The starting design was an antibody Fv directed at a DUF6894 family protein from Methylobacterium crusticola. Binding effects were judged by computer, so every structure and outcome here is a prediction rather than a measurement.

Target sequence: MPRFYFDLREGTQFTADEEGLDYPDLDAAEREAMLVAAEIAKDQLPRGRVREIAVDLRDQHGLRLLTATVSLRIEPAHSRRTARPRLNPATRPGSR

Starting design: VH: DVQLQESGPSLVKPSQTLSLTCSVTGDSITNDQWSWIRKFPGNRLEYMGYVNFDGDTGYNPSLKSRISITRDTSKNQYYLDLNSVTTEDTATYYCANLSSGYWGQGTLVTVSA VL: DIVLTQSPATLSVTPGNSVSLSCRASQSVDRILHWYQQKSHESPRLLIKFATTLQSGIPSRFSGSGSGTDFTLSINSVETEDFGMYFCQQLSSLPFTFGGGTKLEIK

Predicted complex (target, then binder):
């Protein structure tokens, strides 16, 4: 089975995978890259120290095949300060 | 965005060494694999070899006795040396990053007495 | 070396029609195959990477399919700017060989 390498990026920090793991094809290695990125992101992103986790997948020749990136964004809930939401208010001058 | 630019002589005499430089901007050459490819008259493309992020190389076996690909990380450049050229080495030479699909504009090298 | 056989060698098409170009590998290359367009006096332009992924900036009328040994580049509704040479390249095994090309001629 071909060997694939999974390099990790955590913000500005980069960790090269020097050992690799064997997978039957690119599709299998891609699924693993996504899982590794998701698992690390689950642990690291809620801590707030980095904004994203990326895993770079490389083959045995050193060719970069793909990157799996996970990021977390928290947006505040919108609150209305006045009356109701506006349903196309430009065409309904009495509507609130 | 990554940009690649070939430079070097356009005319080389038989038996000499063909030497080309690829200048890379927009990324560090220590972050990816970097290739040399040539196109012969008649639209035949030939992969020549690569230098990796760590300096390791891989060569087309048909060229292995004559080819050397090196780099200078401080200049963000990598190089092609092809020894003992003949007129059959007349081609357009490209540097390329195959992961991203960016190629240089190519440089025609003619081998002629 | 892995041999990539492209067919047809030349394809003449009226703009507006759709075409398919074939690339066949002498052994499996997984889906580690690129498609390029090259016009006269220009560098190769990456169209499709890893058999199926459309390169950023390439029109959606281009698409790729296949895995293993049989690959297809499809162009829906060919436009006059699409004429030129088309090459496939495998990146599975060194040397990363290219196909012989298909010439697309617009009439």
């Amino acid at each position: 089975m071909p060997r694939f390498y999974f390099d990790l990026r955590e913000g500005t920090q980069f960790t090269a995978d020097e050992e690799g793991l064997d997978y039957p094809d690119l599709d299998a290695a891609e699924r693993e890259a996504m899982l590794v990125a998701a698992e690390i992101a689950k642990d690291q992103l809620p801590r707030g120290r980095v904004r994203e986790i990326a895993v770079d997948l490389r083959d045995q020749h050193g060719l970069r095949l793909l990157t799996a990136t996970v990021s977390l964004r928290i947006e505040p809930a919108h609150s209305r300060r006045t009356a109701r939401p506006r349903l196309n208010p430009a065409t309904r001058p009495g509507s609130r | 965005d990554v940009q690649l630019q070939e430079s070097g002589p356009s005319l080389v005499k038989p038996s000499q060494t063909l030497s080309l430089t690829c200048s890379v901007t927009g990324d560090s050459i220590t972050n990816d694999q970097w290739s040399w490819i040539r196109k012969f008259p008649g639209n035949r493309l030939e992969y020549m070899g690569y230098v990796n992020f760590d300096g390791d190389t891989g060569y087309n076996p048909s060229l292995k006795s004559r080819i050397s690909i090196t780099r200078d990380t401080s200049k963000n450049q990598y190089y092609l040396d092809l020894n003992s050229v003949t007129t059959e080495d007349t081609a357009t030479y490209y540097c390329a990053n195959l992961s991203s699909g960016y190629w240089g504009q190519g440089t025609l090298v003619t081998v002629s007495a | 070396d892995i041999v990539l056989t492209q067919s047809p060698a030349t394809l003449s098409v009226t703009p507006g029609n759709s075409v398919s170009l074939s690339c066949r590998a002498s052994q499996s290359v997984d889906r580690i195959l690129h498609w390029y367009q090259q016009k006269s006096h220009e560098s190769p332009r990456l169209l499709i990477k890893f058999a199926t992924t459309l390169q950023s900036g390439i029109p959606s009328r281009f698409s790729g399919s296949g895995s293993g040994t049989d690959f297809t580049l499809s162009i829906n509704s060919v436009e006059t700017e699409d004429f030129g040479m088309y090459f496939c390249q495998q990146l599975s095994s060194l040397p990363f060989t290219f196909g012989g090309g298909t010439k697309l001629e617009i009439k």

Numbering is sequential along each chain. Residues marked HC or LC belong to the antibody's heavy or light chain, and unmarked ones to the target.

The Fv sat over the target loop running from H61 to R64. HC Q33 and HC N52 hydrogen-bonded to the backbone of H61, while HC Y50 and LC F96 lay against that histidine. HC N31 and HC S99 hydrogen-bonded to R64, HC F53 rested on R58, and LC L91 on L63. Alongside, LC D30 bonded to the backbone of L26, LC R31 formed salt bridges with D27 and E30, and LC F50 covered L26 and L65.

HC S99A outperformed the starting design in silico and became the reference. The CDR-H3 serine had hydrogen-bonded to the backbone of R64, whereas alanine simply packed against that residue. HC N31 also lost its bond to R64, and LC I32 settled onto L26. A small nonpolar group may suit this spot better than a hydroxyl, which is costly to strip of water.

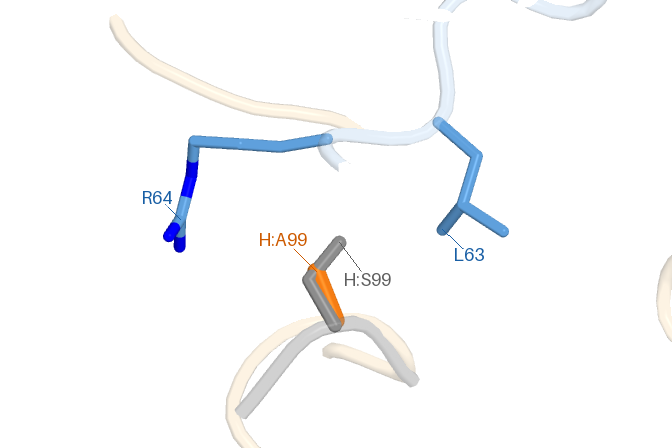
HC S99A beside target L63 and R64, with the old side chain in gray, the new one in orange and target residues in blue. In every panel, a dashed line is a polar contact in that particular model; the description keeps to bonds found in a majority of the models.

LC R31L + L91R + L94W + F96E underperformed the reference badly and was dropped. The mutant could not be placed reliably on the target. It removed the salt bridges to D27 and E30 and put charges where hydrophobic side chains had met L63 and H61, any of which could have hurt.

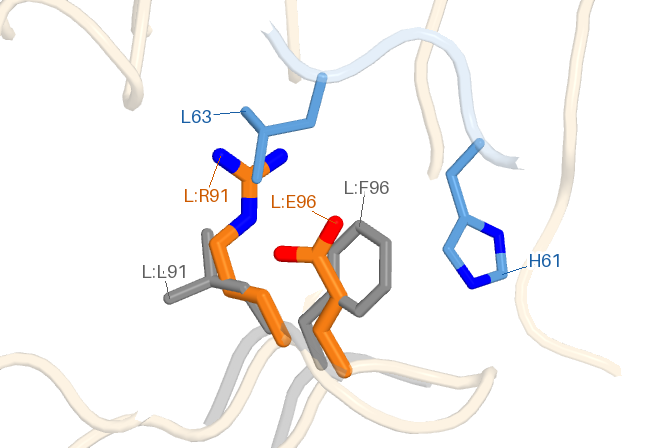
LC L91R and LC F96E laid onto the earlier pose, near target H61 and L63.

HC S100A with LC D30E + L91I + F96L also fell far short in silico, leaving no trustworthy pose. The changes look conservative, but together they reshaped the contacts with L26, L63 and H61.

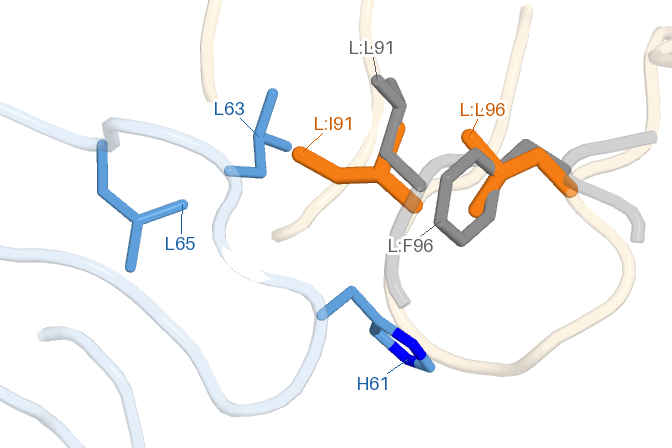
LC L91I and LC F96L overlaid on the earlier pose, with target H61, L63 and L65.

HC T57I performed on a par with the reference and was not kept. Neither side chain at this CDR-H2 position made lasting contact with the target, although LC D30 gained packing on L26.

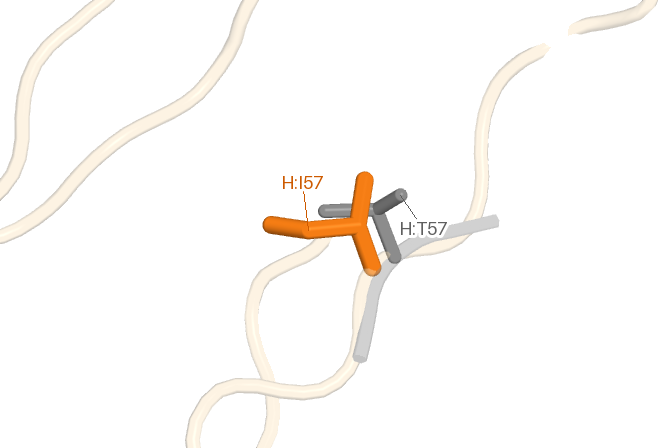
HC T57I, with no target residue near enough to draw.

HC D32L + A99G with LC S92L underperformed by a wide margin. No dependable pose emerged. In the reference, HC D32 formed a salt bridge with R64, HC A99 packed on it, and the backbone of LC S92 bonded to H61. Removing both the acid and the methyl group beside R64 is a plausible cause.

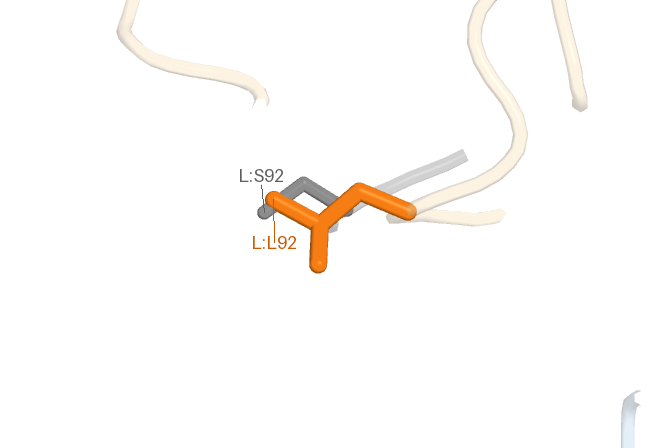
LC S92L, with no target residue within drawing range.

HC Y50H + F53Y with LC D30G underperformed in silico. The histidine kept the tyrosine's bond to the H61 backbone but not its packing. HC Y53 added a hydrogen bond to R58 and reached F14 and A16, while LC G30 let go of D25 and L26. That loss may have outweighed the gains, though the changes were not separated.

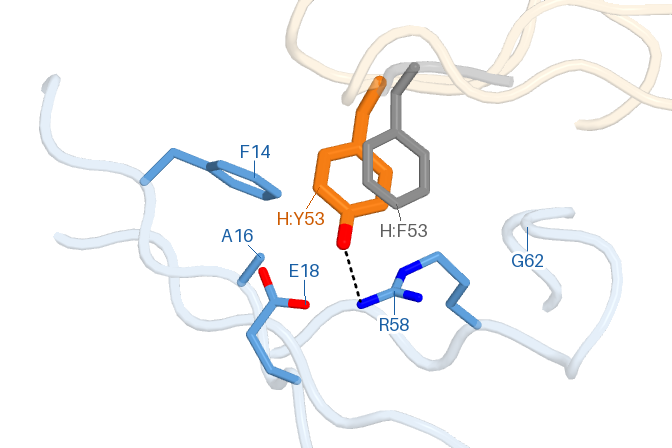
HC F53Y among target F14, A16, E18, R58 and G62.

HC D32G underperformed the reference severely. The CDR-H1 salt bridge to R64 vanished, along with HC A99's packing on R64, HC Q33's on L63 and HC Y50's bond to H61. An acid paired with R64 appeared to steady much of the surrounding interface.

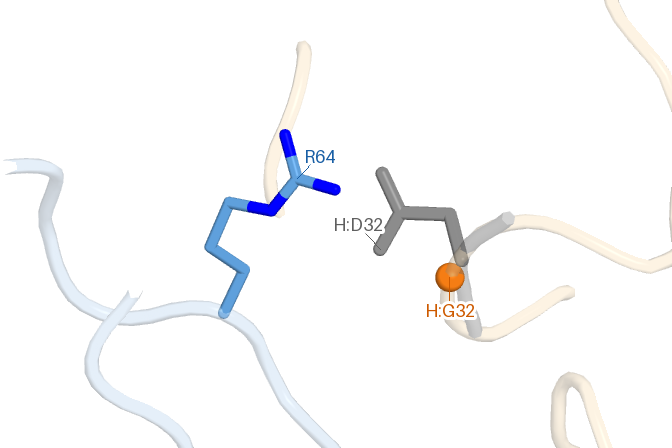
HC D32G next to target R64.

With LC L94Q, the design underperformed in silico. Glutamine packed on H61, which leucine had only grazed, but the nearby LC S92 lost its backbone bond to that residue. The added contact may have come at the price of a shifted CDR-L3.

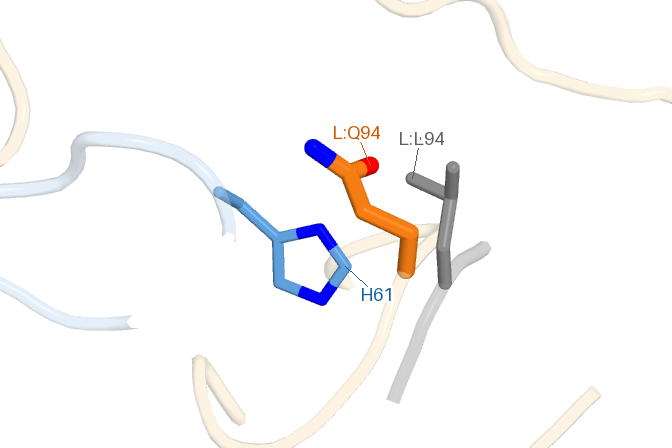
LC L94Q next to target H61.

HC Y50K + A99S + S100N with LC D30Y underperformed heavily, and its position on the target was uncertain. It swapped the ring against H61 for a flexible cation, restored the serine beside R64 and removed the acid at L26, so no single change can be blamed.

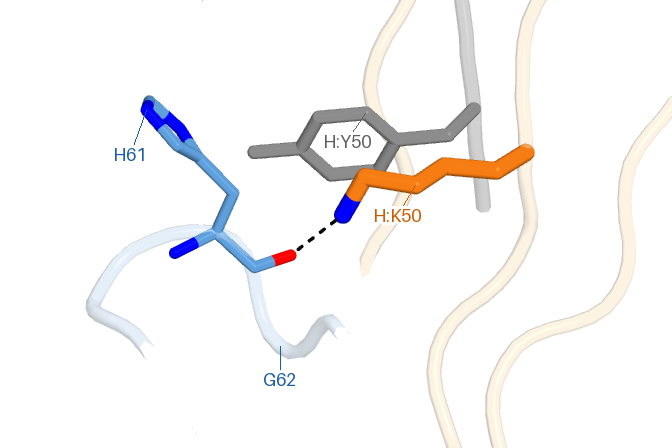
HC Y50K near target H61 and G62.

LC S93T matched the reference and was set aside. Serine and threonine both merely brushed H61, so the extra methyl group apparently had little to do.

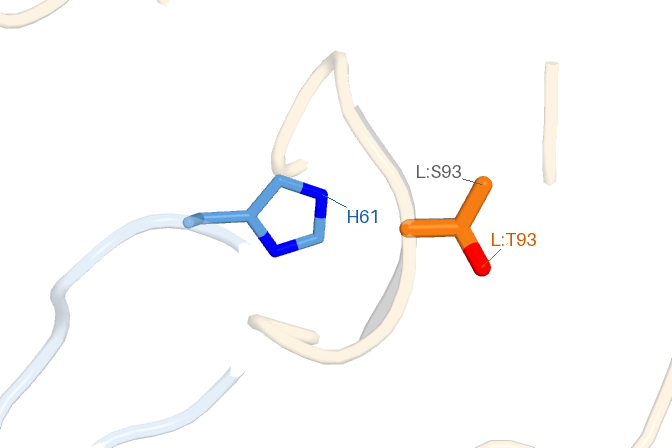
LC S93T near target H61.

LC D30K drastically underperformed in silico and gave no reliable pose. Lysine might seem a good partner for the acidic D25, but the aspartate had been hydrogen-bonding to the backbone of L26. This CDR-L1 position probably needs a hydrogen-bond acceptor, which lysine's side chain cannot supply.

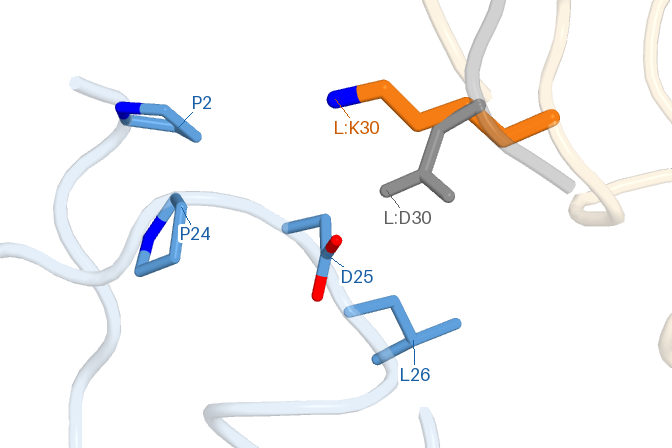
LC D30K with target P2, P24, D25 and L26.

HC F53W came out level with the reference and was not adopted. Tryptophan kept the packing on R58 and extended to G62, suggesting room for a larger ring but little reward for one.

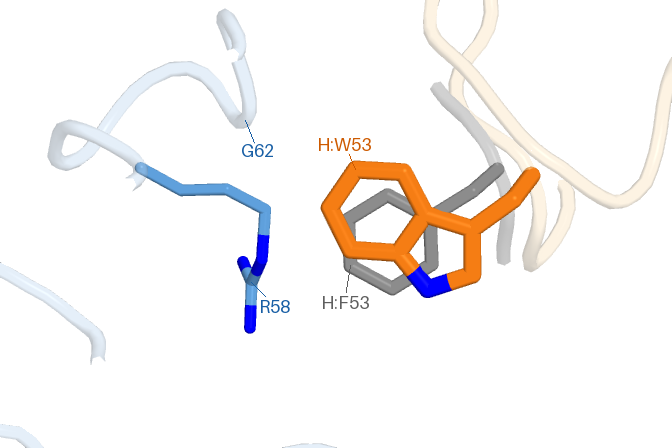
HC F53W against target R58 and G62.

HC D32E + F53L with LC F96Y made little difference in silico, and the reference stayed. Glutamate preserved the salt bridge to R64, and leucine covered F14, R58 and G62. LC Y96 moved from H61 to L63, while LC S92 lost its bond to H61. Keeping the charge and the hydrophobic cover seemed to matter more than their exact shapes.

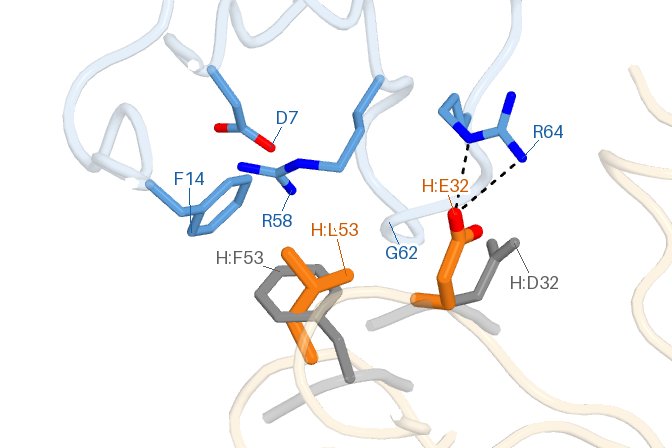
HC F53L and HC D32E with target D7, F14, R58, G62 and R64.

LC I32T underperformed the reference. Isoleucine had packed on L26, whereas the smaller, polar threonine only skimmed L65. This pair of target leucines probably prefers a larger nonpolar partner.

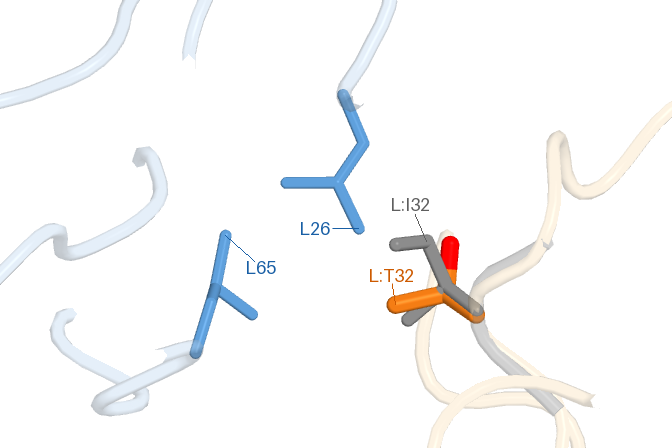
LC I32T near target L26 and L65.

HC D32G + S100D with LC F50M + F96Y outperformed the reference in silico and replaced it, with all four changes carried forward. The glycine again gave up the salt bridge to R64, but HC D100 now supplied one from CDR-H3, where serine had hardly made contact. LC M50 kept the packing on L65, and LC Y96 lightly touched D59, H61 and L63. Since HC D32G alone had been so damaging, the relocated acid probably compensated, although the gain cannot be assigned to one change.

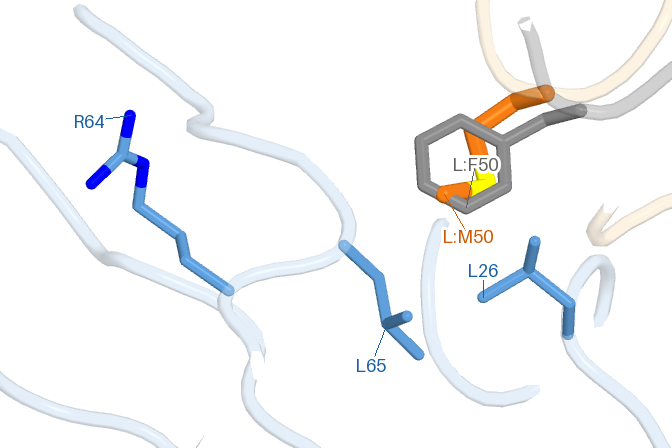
LC F50M with target L26, R64 and L65.

HC Y50N with LC M50V + L91W + Y96L greatly underperformed the new reference, with no credible pose. It shrank the side chains facing H61 and L65 and put a bulky indole against L63, which may have spoiled the fit around the loop.

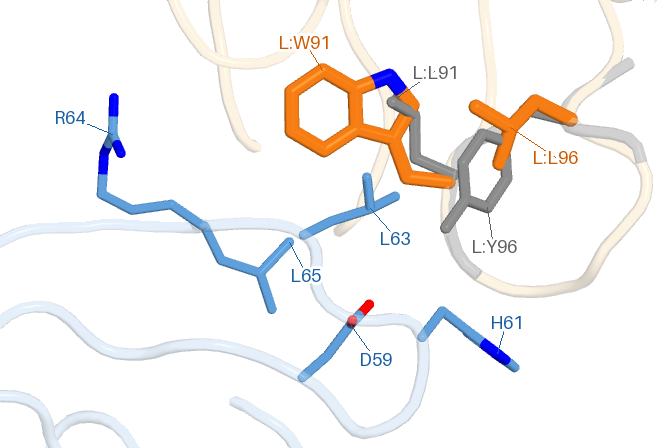
LC L91W and LC Y96L near target D59, H61, L63, R64 and L65.

HC N52S with LC D30E + R31T underperformed in silico. The serine and glutamate preserved the bonds to the backbones of H61 and L26, respectively. However, the longer acid came close to the like-charged D25, and threonine lost the salt bridges to D27 and E30. Poorer charge matching along this acidic stretch is the likely explanation.

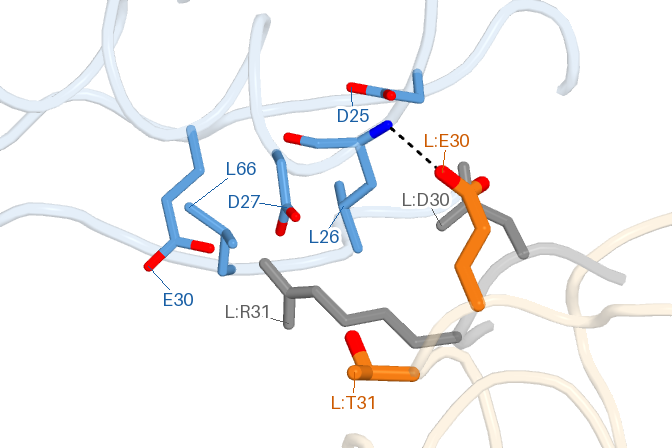
LC D30E and LC R31T with target D25, L26, D27, E30 and L66.

HC N31R + Y50H with LC Q55N outperformed the reference and was kept. HC H50 bonded to the backbone of H61, where tyrosine had both bonded to and packed on that residue, and HC Q33 and HC N52 gained packing on G62. The other two positions had no stable target contact before or after. A smaller ring may let the loop sit closer, but HC Y50H had also appeared in an underperforming mutant, and the contacts do not settle the cause.

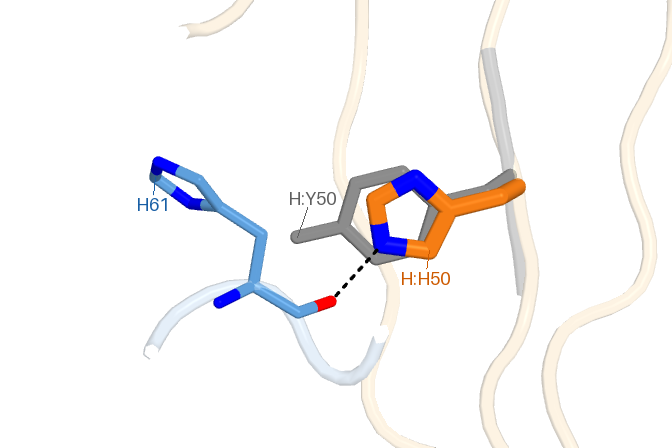
HC Y50H next to target H61.

This mutant was the best overall, far outperforming the start in silico with a confidently predicted interface. It carried HC N31R + D32G + Y50H + S99A + S100D and LC F50M + Q55N + F96Y.

Final design: VH: DVQLQESGPSLVKPSQTLSLTCSVTGDSITRGQWSWIRKFPGNRLEYMGHVNFDGDTGYNPSLKSRISITRDTSKNQYYLDLNSVTTEDTATYYCANLADGYWGQGTLVTVSA VL: DIVLTQSPATLSVTPGNSVSLSCRASQSVDRILHWYQQKSHESPRLLIKMATTLNSGIPSRFSGSGSGTDFTLSINSVETEDFGMYFCQQLSSLPYTFGGGTKLEIK

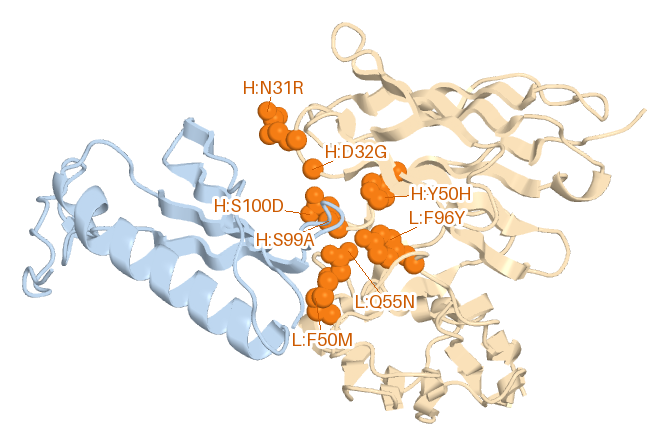
The final complex, with the target in pale blue, the binder in pale orange and side chains that differ from the start as orange spheres.

The predictions favored a binder that grips the H61 backbone through polar side chains at HC 33, 50 and 52 and pairs R64 with an acid, from HC 32 or HC 100, with alanine beside it at HC 99. They favored aspartate at LC 30 for the L26 backbone, arginine at LC 31 for D27 and E30, and hydrophobic cover for L26, L63 and L65 from LC 32, 50, 91 and 96. HC 53 tolerated several large hydrophobic side chains against R58. They disfavored leaving R64 without an acid, lysine at LC 30, threonine at LC 32 and glutamine at LC 94, and every mutant that replaced the leucine at LC 91 fared badly, though always alongside other changes.